User: How can a nanobody grip a mostly helical surface where glycines, alanines and greasy side chains lie among polar and charged groups? The target is the ribosomal protein eL8/eL30/eS12/Gadd45 domain-containing protein from Lactobacillaceae.

Target sequence: MINKINNKKQFLNFLGIAQGAGKIISGENTLIMKIKAHQIGFLIIAADAGQATSKKFHDKASSHKIPLNDQFTKKELSHAIGRNRIVMGLQDRGFVNHLIELNQNTKG

Starting nanobody: QVQLVESGGGLVQAGGSLRLSCAASGYTSSDINFGWYRQAPGKERELVAGIVGDDDNTYYADSVKGRFTISRDNAKNTVYLQMNSLKPEDTAVYYCAAIYQDDGYYQYWGQGTQVTVSS

Advisor: It has to cover the nonpolar surface while finding hydrogen-bond partners for the polar groups it buries. The starting design uses all three CDR loops and part of its framework. Every structure and outcome here is a prediction, with no binding measurements behind it. Residues are numbered sequentially along each chain, not by an antibody scheme.

User: What does Y105H in CDR3 do to the starting design?

Advisor: It comes out far behind in the prediction. The binder's Tyr105 hydrogen-bonds to the backbone of target Gly16 and lies against that residue, Gln19, Ala80, Ile81 and Gly82. With histidine, the nanobody has no reliable placement. The smaller, more polar ring probably cannot both cover that patch and reach the backbone.

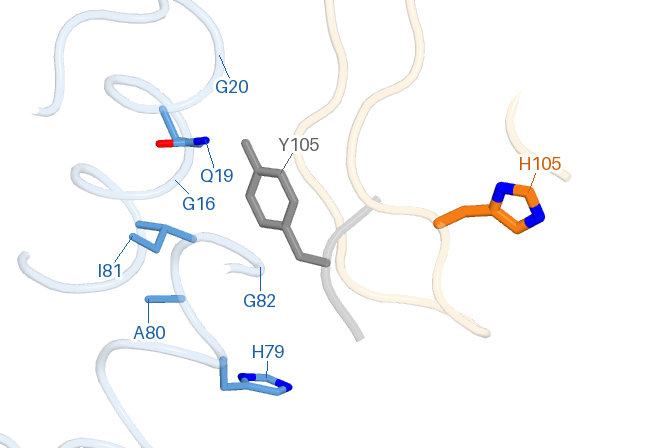
Y105H overlaid on the earlier pose near target Gly16, Gln19 and Ala80, with the old side chain gray, the new one orange and target residues blue. The close-ups each come from a single predicted structure, whose polar contacts are dashed; the text goes by what most predictions agree on, which may be fewer bonds.

User: And N57Y, in CDR2?

Advisor: Predicted binding is sharply reduced. The binder's Asn57 rests against target Gln10, and with tyrosine there the complex becomes uncertain. A bulky ring may be a poor fit for this spot.

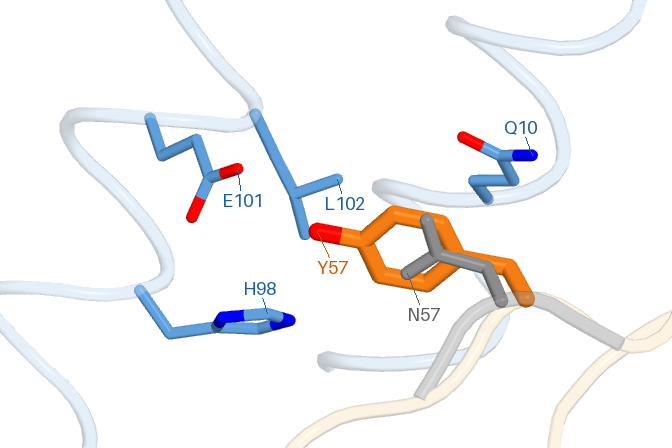
N57Y with target Gln10, His98, Glu101 and Leu102.

User: What about Y105D?

Advisor: This design falls far behind the start in the prediction and has no dependable pose. Aspartate is short and charged, so it presumably leaves the patch around target Gly16 and Ala80 uncovered. It is also costly to strip of water.

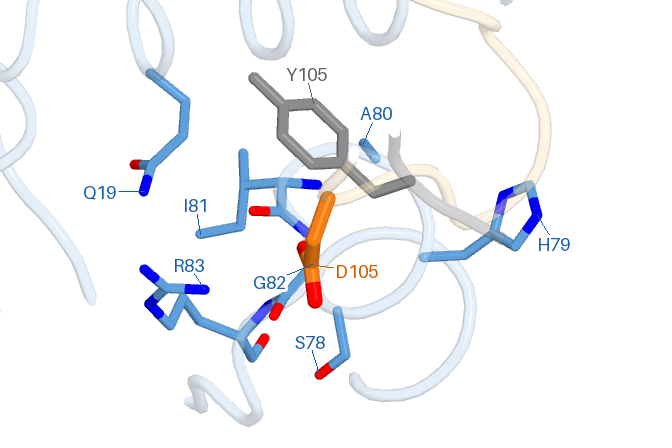
Y105D overlaid on the earlier pose near target Gln19, Ala80 and Ile81.

User: Suppose Y105E is paired with G35M in CDR1?

Advisor: Predicted binding is greatly reduced, with no settled arrangement of the chains. Glutamate reaches farther than aspartate but still lacks the flat face that tyrosine lays on the target. The binder's Gly35 has no steady target contact, though methionine could crowd its neighbors. The two effects cannot be separated.

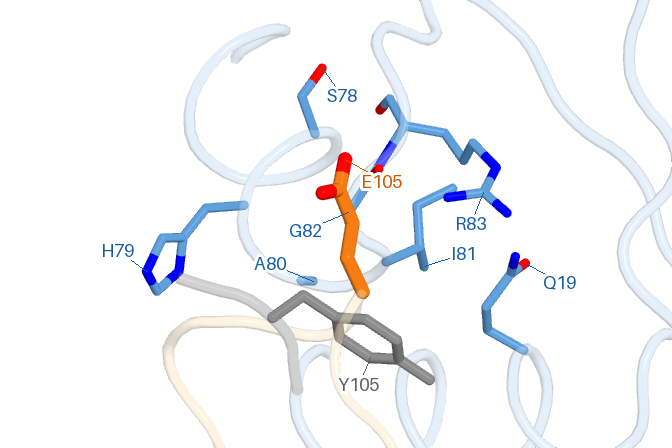
Y105E overlaid on the earlier pose near target Gln19, Ala80 and Arg83.

User: How do I99M and D102E fare together in CDR3?

Advisor: The pair comes out well behind in the prediction. The binder's Ile99 sits against target Gly16 and Ile17, while its Asp102 makes a backbone hydrogen bond to target His79. Both mutations look conservative, yet the pose becomes unreliable. Glutamate could in principle keep a backbone bond, so trading a branched isoleucine for flexible methionine is a plausible cause, though an unproven one.

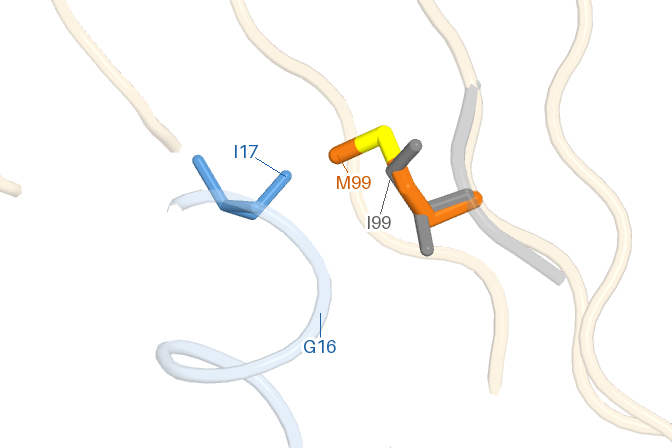
I99M overlaid on the earlier pose beside target Gly16 and Ile17.

User: What happens with T58R in CDR2?

Advisor: Predicted binding is essentially unchanged. The binder's Thr58 only grazes target His98, and arginine does the same, so the added charge apparently finds no useful partner. The start remains the best design so far.

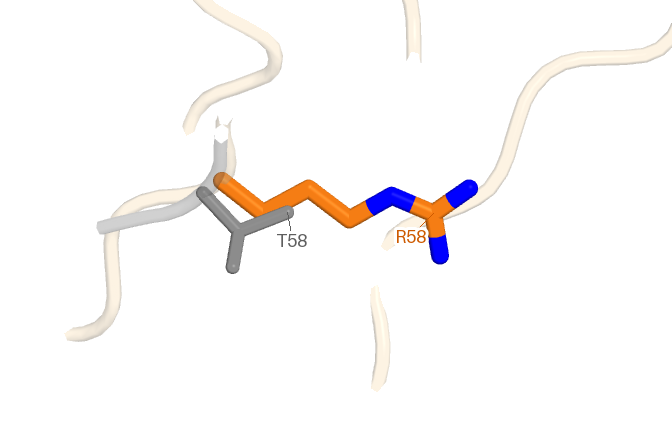
T58R, with no target residue near enough to be drawn.

User: Now take N33P, V52I, I99E and Y105I together.

Advisor: The prediction puts this design far behind, without a trustworthy pose. In the start, binder Asn33 and Val52 both lean on target Asn13 and Ile17. Proline restricts the backbone, Glu99 brings charge to a nonpolar contact, and Ile105 cannot make tyrosine's hydrogen bond. With so many possible causes, little can be said about V52I itself.

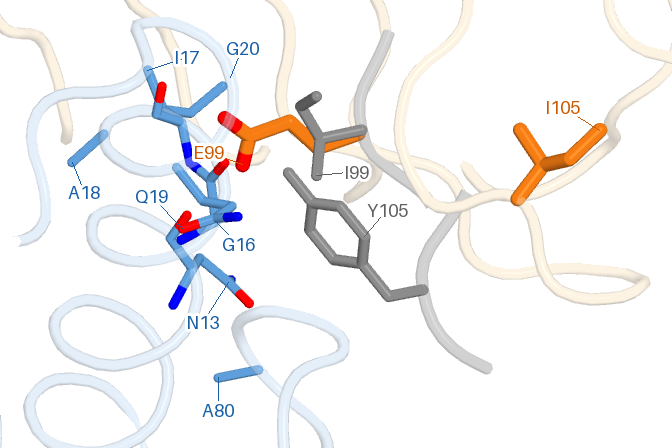
Y105I and I99E overlaid on the earlier pose near target Gly16, Ile17 and Gln19.

User: What about N33L in CDR1 with G104L in CDR3?

Advisor: Predicted binding is strongly reduced, and the nanobody's position is unresolved. Leucine at binder position 33 might suit target Ile17, but it offers no polar group to target Asn13. The binder's Gly104 only brushes target His79, yet glycine allows backbone angles that leucine resists, so the loop may lose its shape. Either could be responsible.

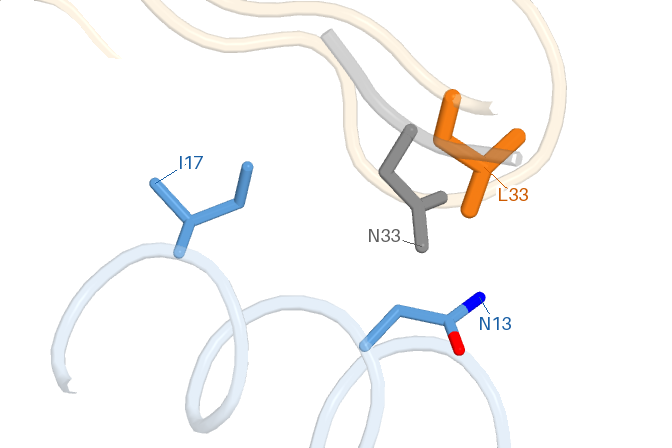
N33L overlaid on the earlier pose beside target Asn13 and Ile17.

User: And the combination of G53E, Q101E, G104A and Y105K?

Advisor: It lands far behind in the prediction, with no clear binding mode. The binder's Gln101 hydrogen-bonds to the backbone of target Leu12 and Ala80. Glutamate has nearly the same shape but cannot donate hydrogen bonds to backbone carbonyls. The design also loses the Tyr105 ring and two glycines at the edge of the interface, so the blame cannot be assigned.

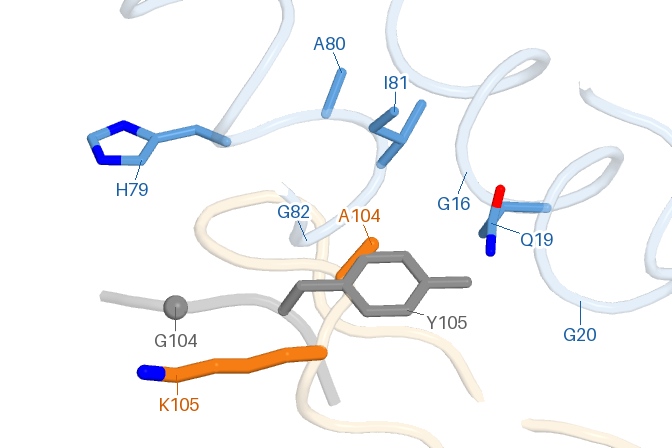
Y105K and G104A near target Gly16, Gln19, His79 and Ala80.

User: How does a design with V52I, D55G, N57D and Q101L do?

Advisor: Predicted binding is heavily reduced, and no pose is convincing. D55G removes the side chain that hydrogen-bonds to target Gln10, and Q101L removes the amide that reaches the target backbone. Those losses could outweigh whatever the subtler V52I and N57D do.

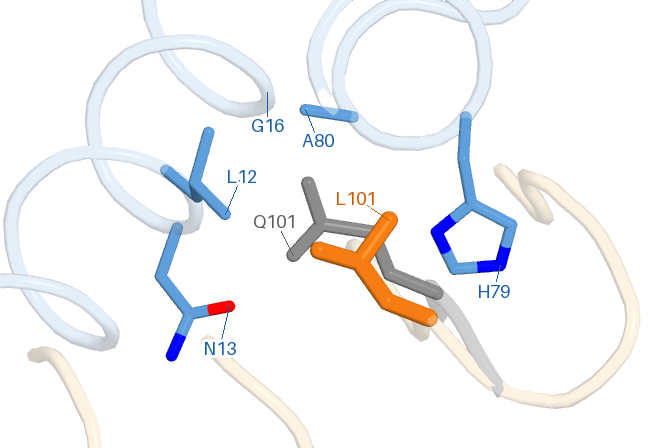
Q101L with target Leu12, Asn13, His79 and Ala80.

User: What does Q101Y do by itself?

Advisor: It comes out far behind in the prediction, leaving the complex ill defined. This isolates binder position 101. Tyrosine can hydrogen-bond, but its rigid ring probably cannot put a donor where glutamine's slender side chain meets target Leu12 and Ala80. A need for that amide would also fit the glutamate and leucine designs.

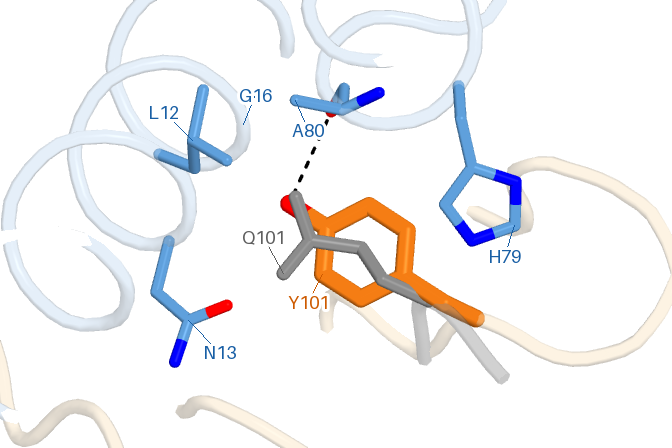
Q101Y with target Leu12, Gly16, His79 and Ala80.

User: What about D31I in CDR1 with D56T in CDR2?

Advisor: Predicted binding is improved, making this the best design so far, and both mutations carry forward. The binder's Asp31 forms a salt bridge with target Lys9, whereas Ile31 has no steady contact. Thr56 lightly touches target Lys4, where Asp56 had no steady partner. Elsewhere, binder Val52 gains contact with target Phe14, and binder Asp55 loses its hydrogen bond to target Gln10.

Exposed polar contacts compete with water and can be worth little, so a closer nonpolar fit may more than repay their loss. The contacts do not show which mutation helps.

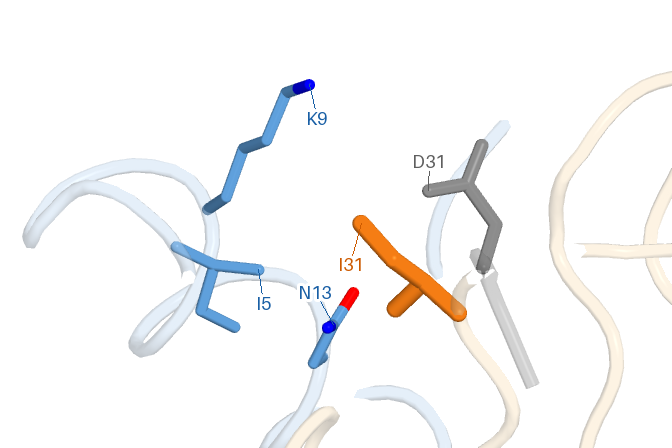
D31I with target Ile5, Lys9 and Asn13.

User: On that background, what do I32N, N57D, T58L and D102H do?

Advisor: Together they come out ahead in the prediction, and all four stay in the new best design so far. Binder Asn32 hydrogen-bonds to target Asn13, where Ile32 had no steady contact. Binder Asn57, which by this stage hydrogen-bonds to target Gln10, gives way to an aspartate that bonds to target His98 instead. Leu58 still only skims that histidine, and His102 keeps just a light touch on target His79 in place of the backbone bond.

Binder Asn33 and Val52 also gain hydrogen bonds involving backbone, with target Asn13 and Gln10 respectively, while framework Trp109 loses contact with target Gly20. The richer polar network plausibly explains the gain, but no single mutation can be credited.

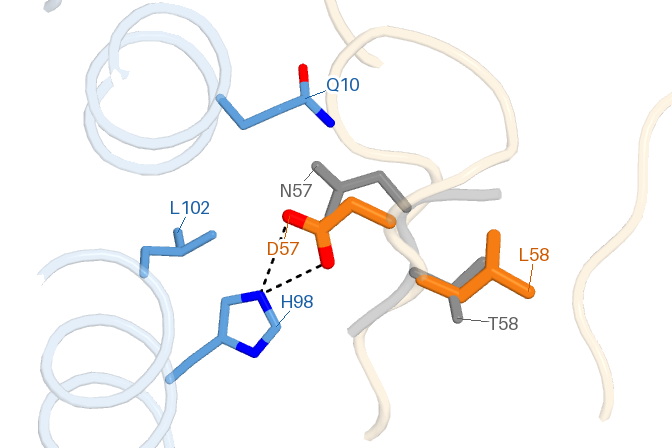
N57D and T58L with target Gln10, His98 and Leu102.

User: How about G50E with Y59F, both in CDR2?

Advisor: Against the best design so far, predicted binding is greatly reduced and the pose is uncertain. The binder's Gly50 lies just within reach of target Ile17, so glutamate would add bulk and charge beside a hydrophobic residue. Binder Tyr59 nestles against target Phe14, Gly94, Phe95 and His98. Phenylalanine keeps that ring, which makes G50E the likelier culprit, although the lost hydroxyl may matter too.

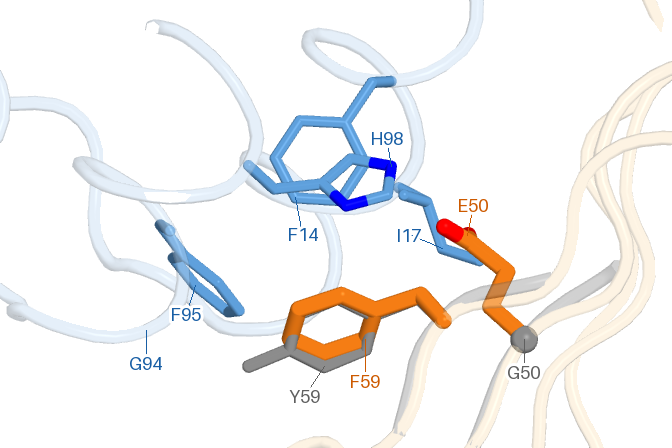
Y59F and G50E overlaid on the earlier pose near target Phe14, Ile17 and Phe95.

User: And G50L, D57E, Y59F and Y105D?

Advisor: This set finishes far behind in the prediction, with no reliable placement. Y105D is already damaging alone in the starting design and may be enough here. Leu50 could also crowd target Ile17, and Glu57 could overshoot target His98, but their effects and that of Phe59 are masked.

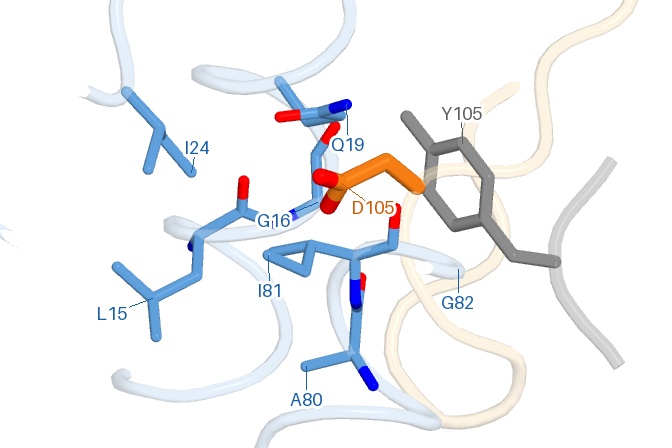
Y105D overlaid on the earlier pose near target Gly16, Gln19 and Ile81.

User: What comes of V52L, G53T, Y105S and Q107H?

Advisor: Predicted binding is reduced by a wide margin, and the chains find no definite fit. Serine keeps a hydroxyl at binder position 105 but lacks the ring that covers the target and carries that hydroxyl to Gly16. Leu52 changes the branching against target Asn13 and Phe14, while binder Gly53 and Gln107 make only glancing contacts before mutation. Losing the tyrosine is the leading suspect.

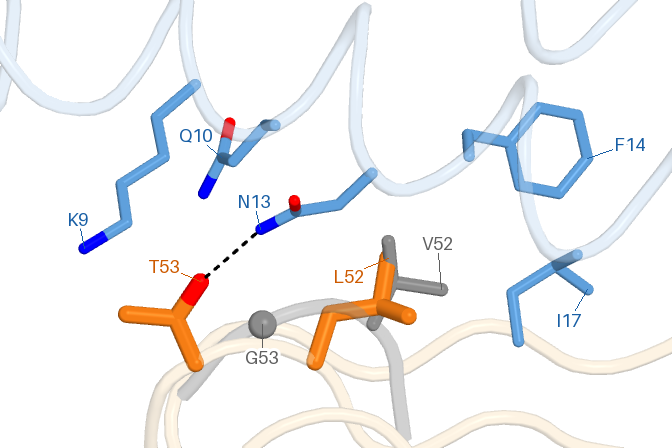
V52L and G53T with target Gln10, Asn13, Phe14 and Ile17.

User: What about V52I alone?

Advisor: It comes out ahead in the prediction and is kept in the best design so far. Like valine, binder Ile52 makes a backbone hydrogen bond to target Gln10 and rests on target Asn13 and Phe14. Binder Asp57 now bonds to target Gln10 as well as His98, and binder Trp109 regains target Gly20.

Isoleucine keeps valine's branch next to the backbone and adds one carbon, which probably fills the space better. The earlier designs containing V52I may have suffered from their other mutations or their different background.

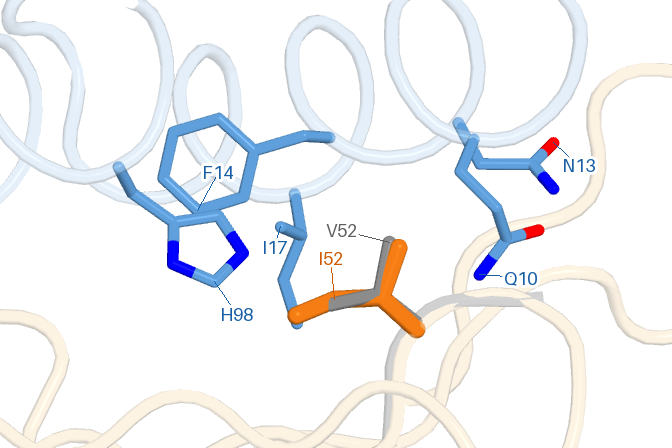
V52I with target Gln10, Asn13, Phe14 and Ile17.

User: From there, what do D57T and Y59R do?

Advisor: Predicted binding is sharply reduced, with no credible pose. Threonine is unlikely to span target Gln10 and His98 as the binder's Asp57 carboxylate does. Arginine replaces the Tyr59 ring with a flexible, charged chain beside target Phe14 and Phe95. Either change could undo this side of the interface.

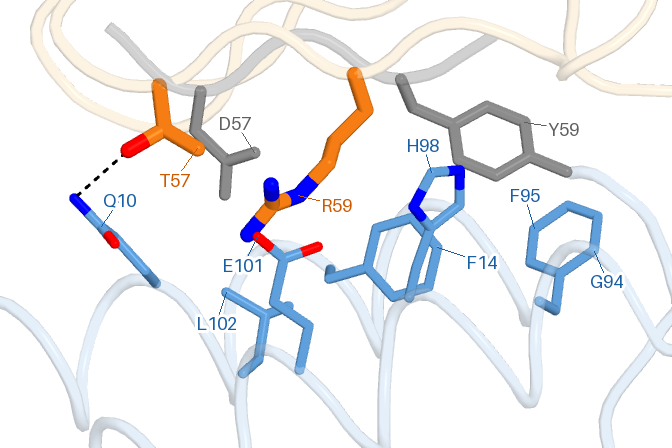
Y59R and D57T with target Gln10, Phe14, Phe95 and His98.

User: And G35Y, D57F, L58Y and Y105R?

Advisor: The prediction leaves this design far behind, its orientation unresolved. Phe57 cannot hydrogen-bond to target Gln10 or His98, and Arg105 removes the ring over target Gly16. Tyr35 adds bulk where glycine only just meets target Ile17, while binder position 58 is peripheral. Individual effects cannot be untangled.

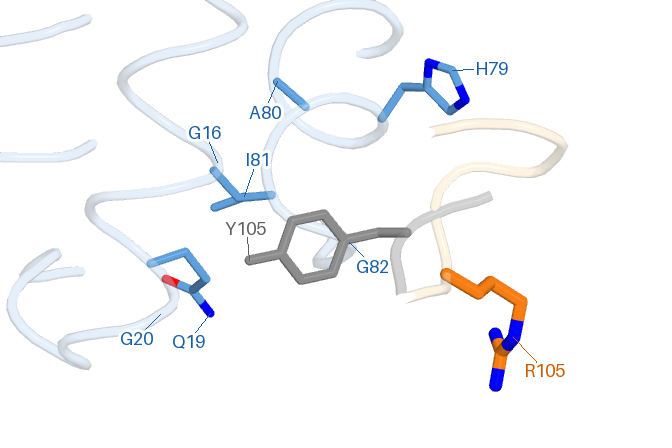
Y105R overlaid on the earlier pose near target Gly16, Gln19 and Ala80.

User: Which design is best overall?

Advisor: The one carrying D31I, I32N, V52I, D56T, N57D, T58L and D102H. It comes out far ahead of the start in the prediction, with a confidently modelled interface.

Final nanobody: QVQLVESGGGLVQAGGSLRLSCAASGYTSSINNFGWYRQAPGKERELVAGIIGDDTDLYYADSVKGRFTISRDNAKNTVYLQMNSLKPEDTAVYYCAAIYQHDGYYQYWGQGTQVTVSS

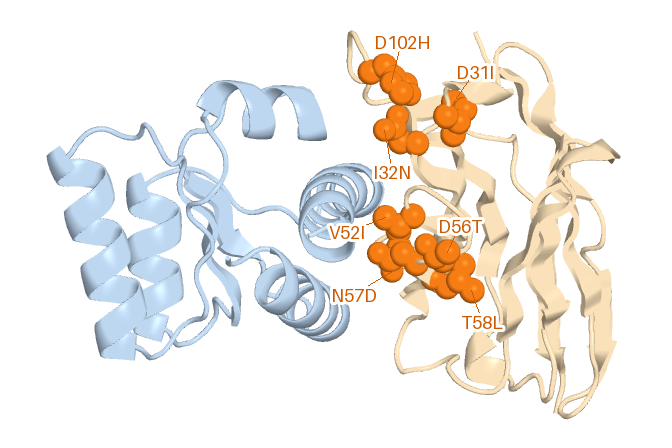
The whole final complex, with the target pale blue, the binder pale orange and the side chains that differ from the start as orange spheres.

User: So what does this target want from a binder?

Advisor: The predictions favor a CDR3 that fits against the target's small residues and backbone. Binder Tyr105 supplies a broad ring and a hydrogen bond at target Gly16, and Gln101 supplies an amide for target Leu12 and Ala80. Ile99 covers target Gly16 and Ile17, while binder positions 102 and 104 reach target His79 through their backbones.

Around target Phe14, they favor a branched hydrophobic Ile52 and the Tyr59 ring. Short polar side chains belong alongside, with Asn32 and Asn33 meeting target Asn13, and Asp57 linking target Gln10 and His98, though these are supported only in combination. The framework contacts are never varied: binder Tyr37, Arg45, Leu47 and Trp109 engage target Ile17, Gly20, Ala21 and Phe95, and binder Glu44 pairs with target Lys23.

The predictions argue most clearly against replacing the binder's Tyr105 or Gln101, or putting a large ring at position 57. More tentatively, they discourage enlarging its glycines at 35, 50, 53 and 104, or adding charge at 59 and 99. Binder position 58 accepts varied side chains, and the salt bridge to target Lys9 appears dispensable.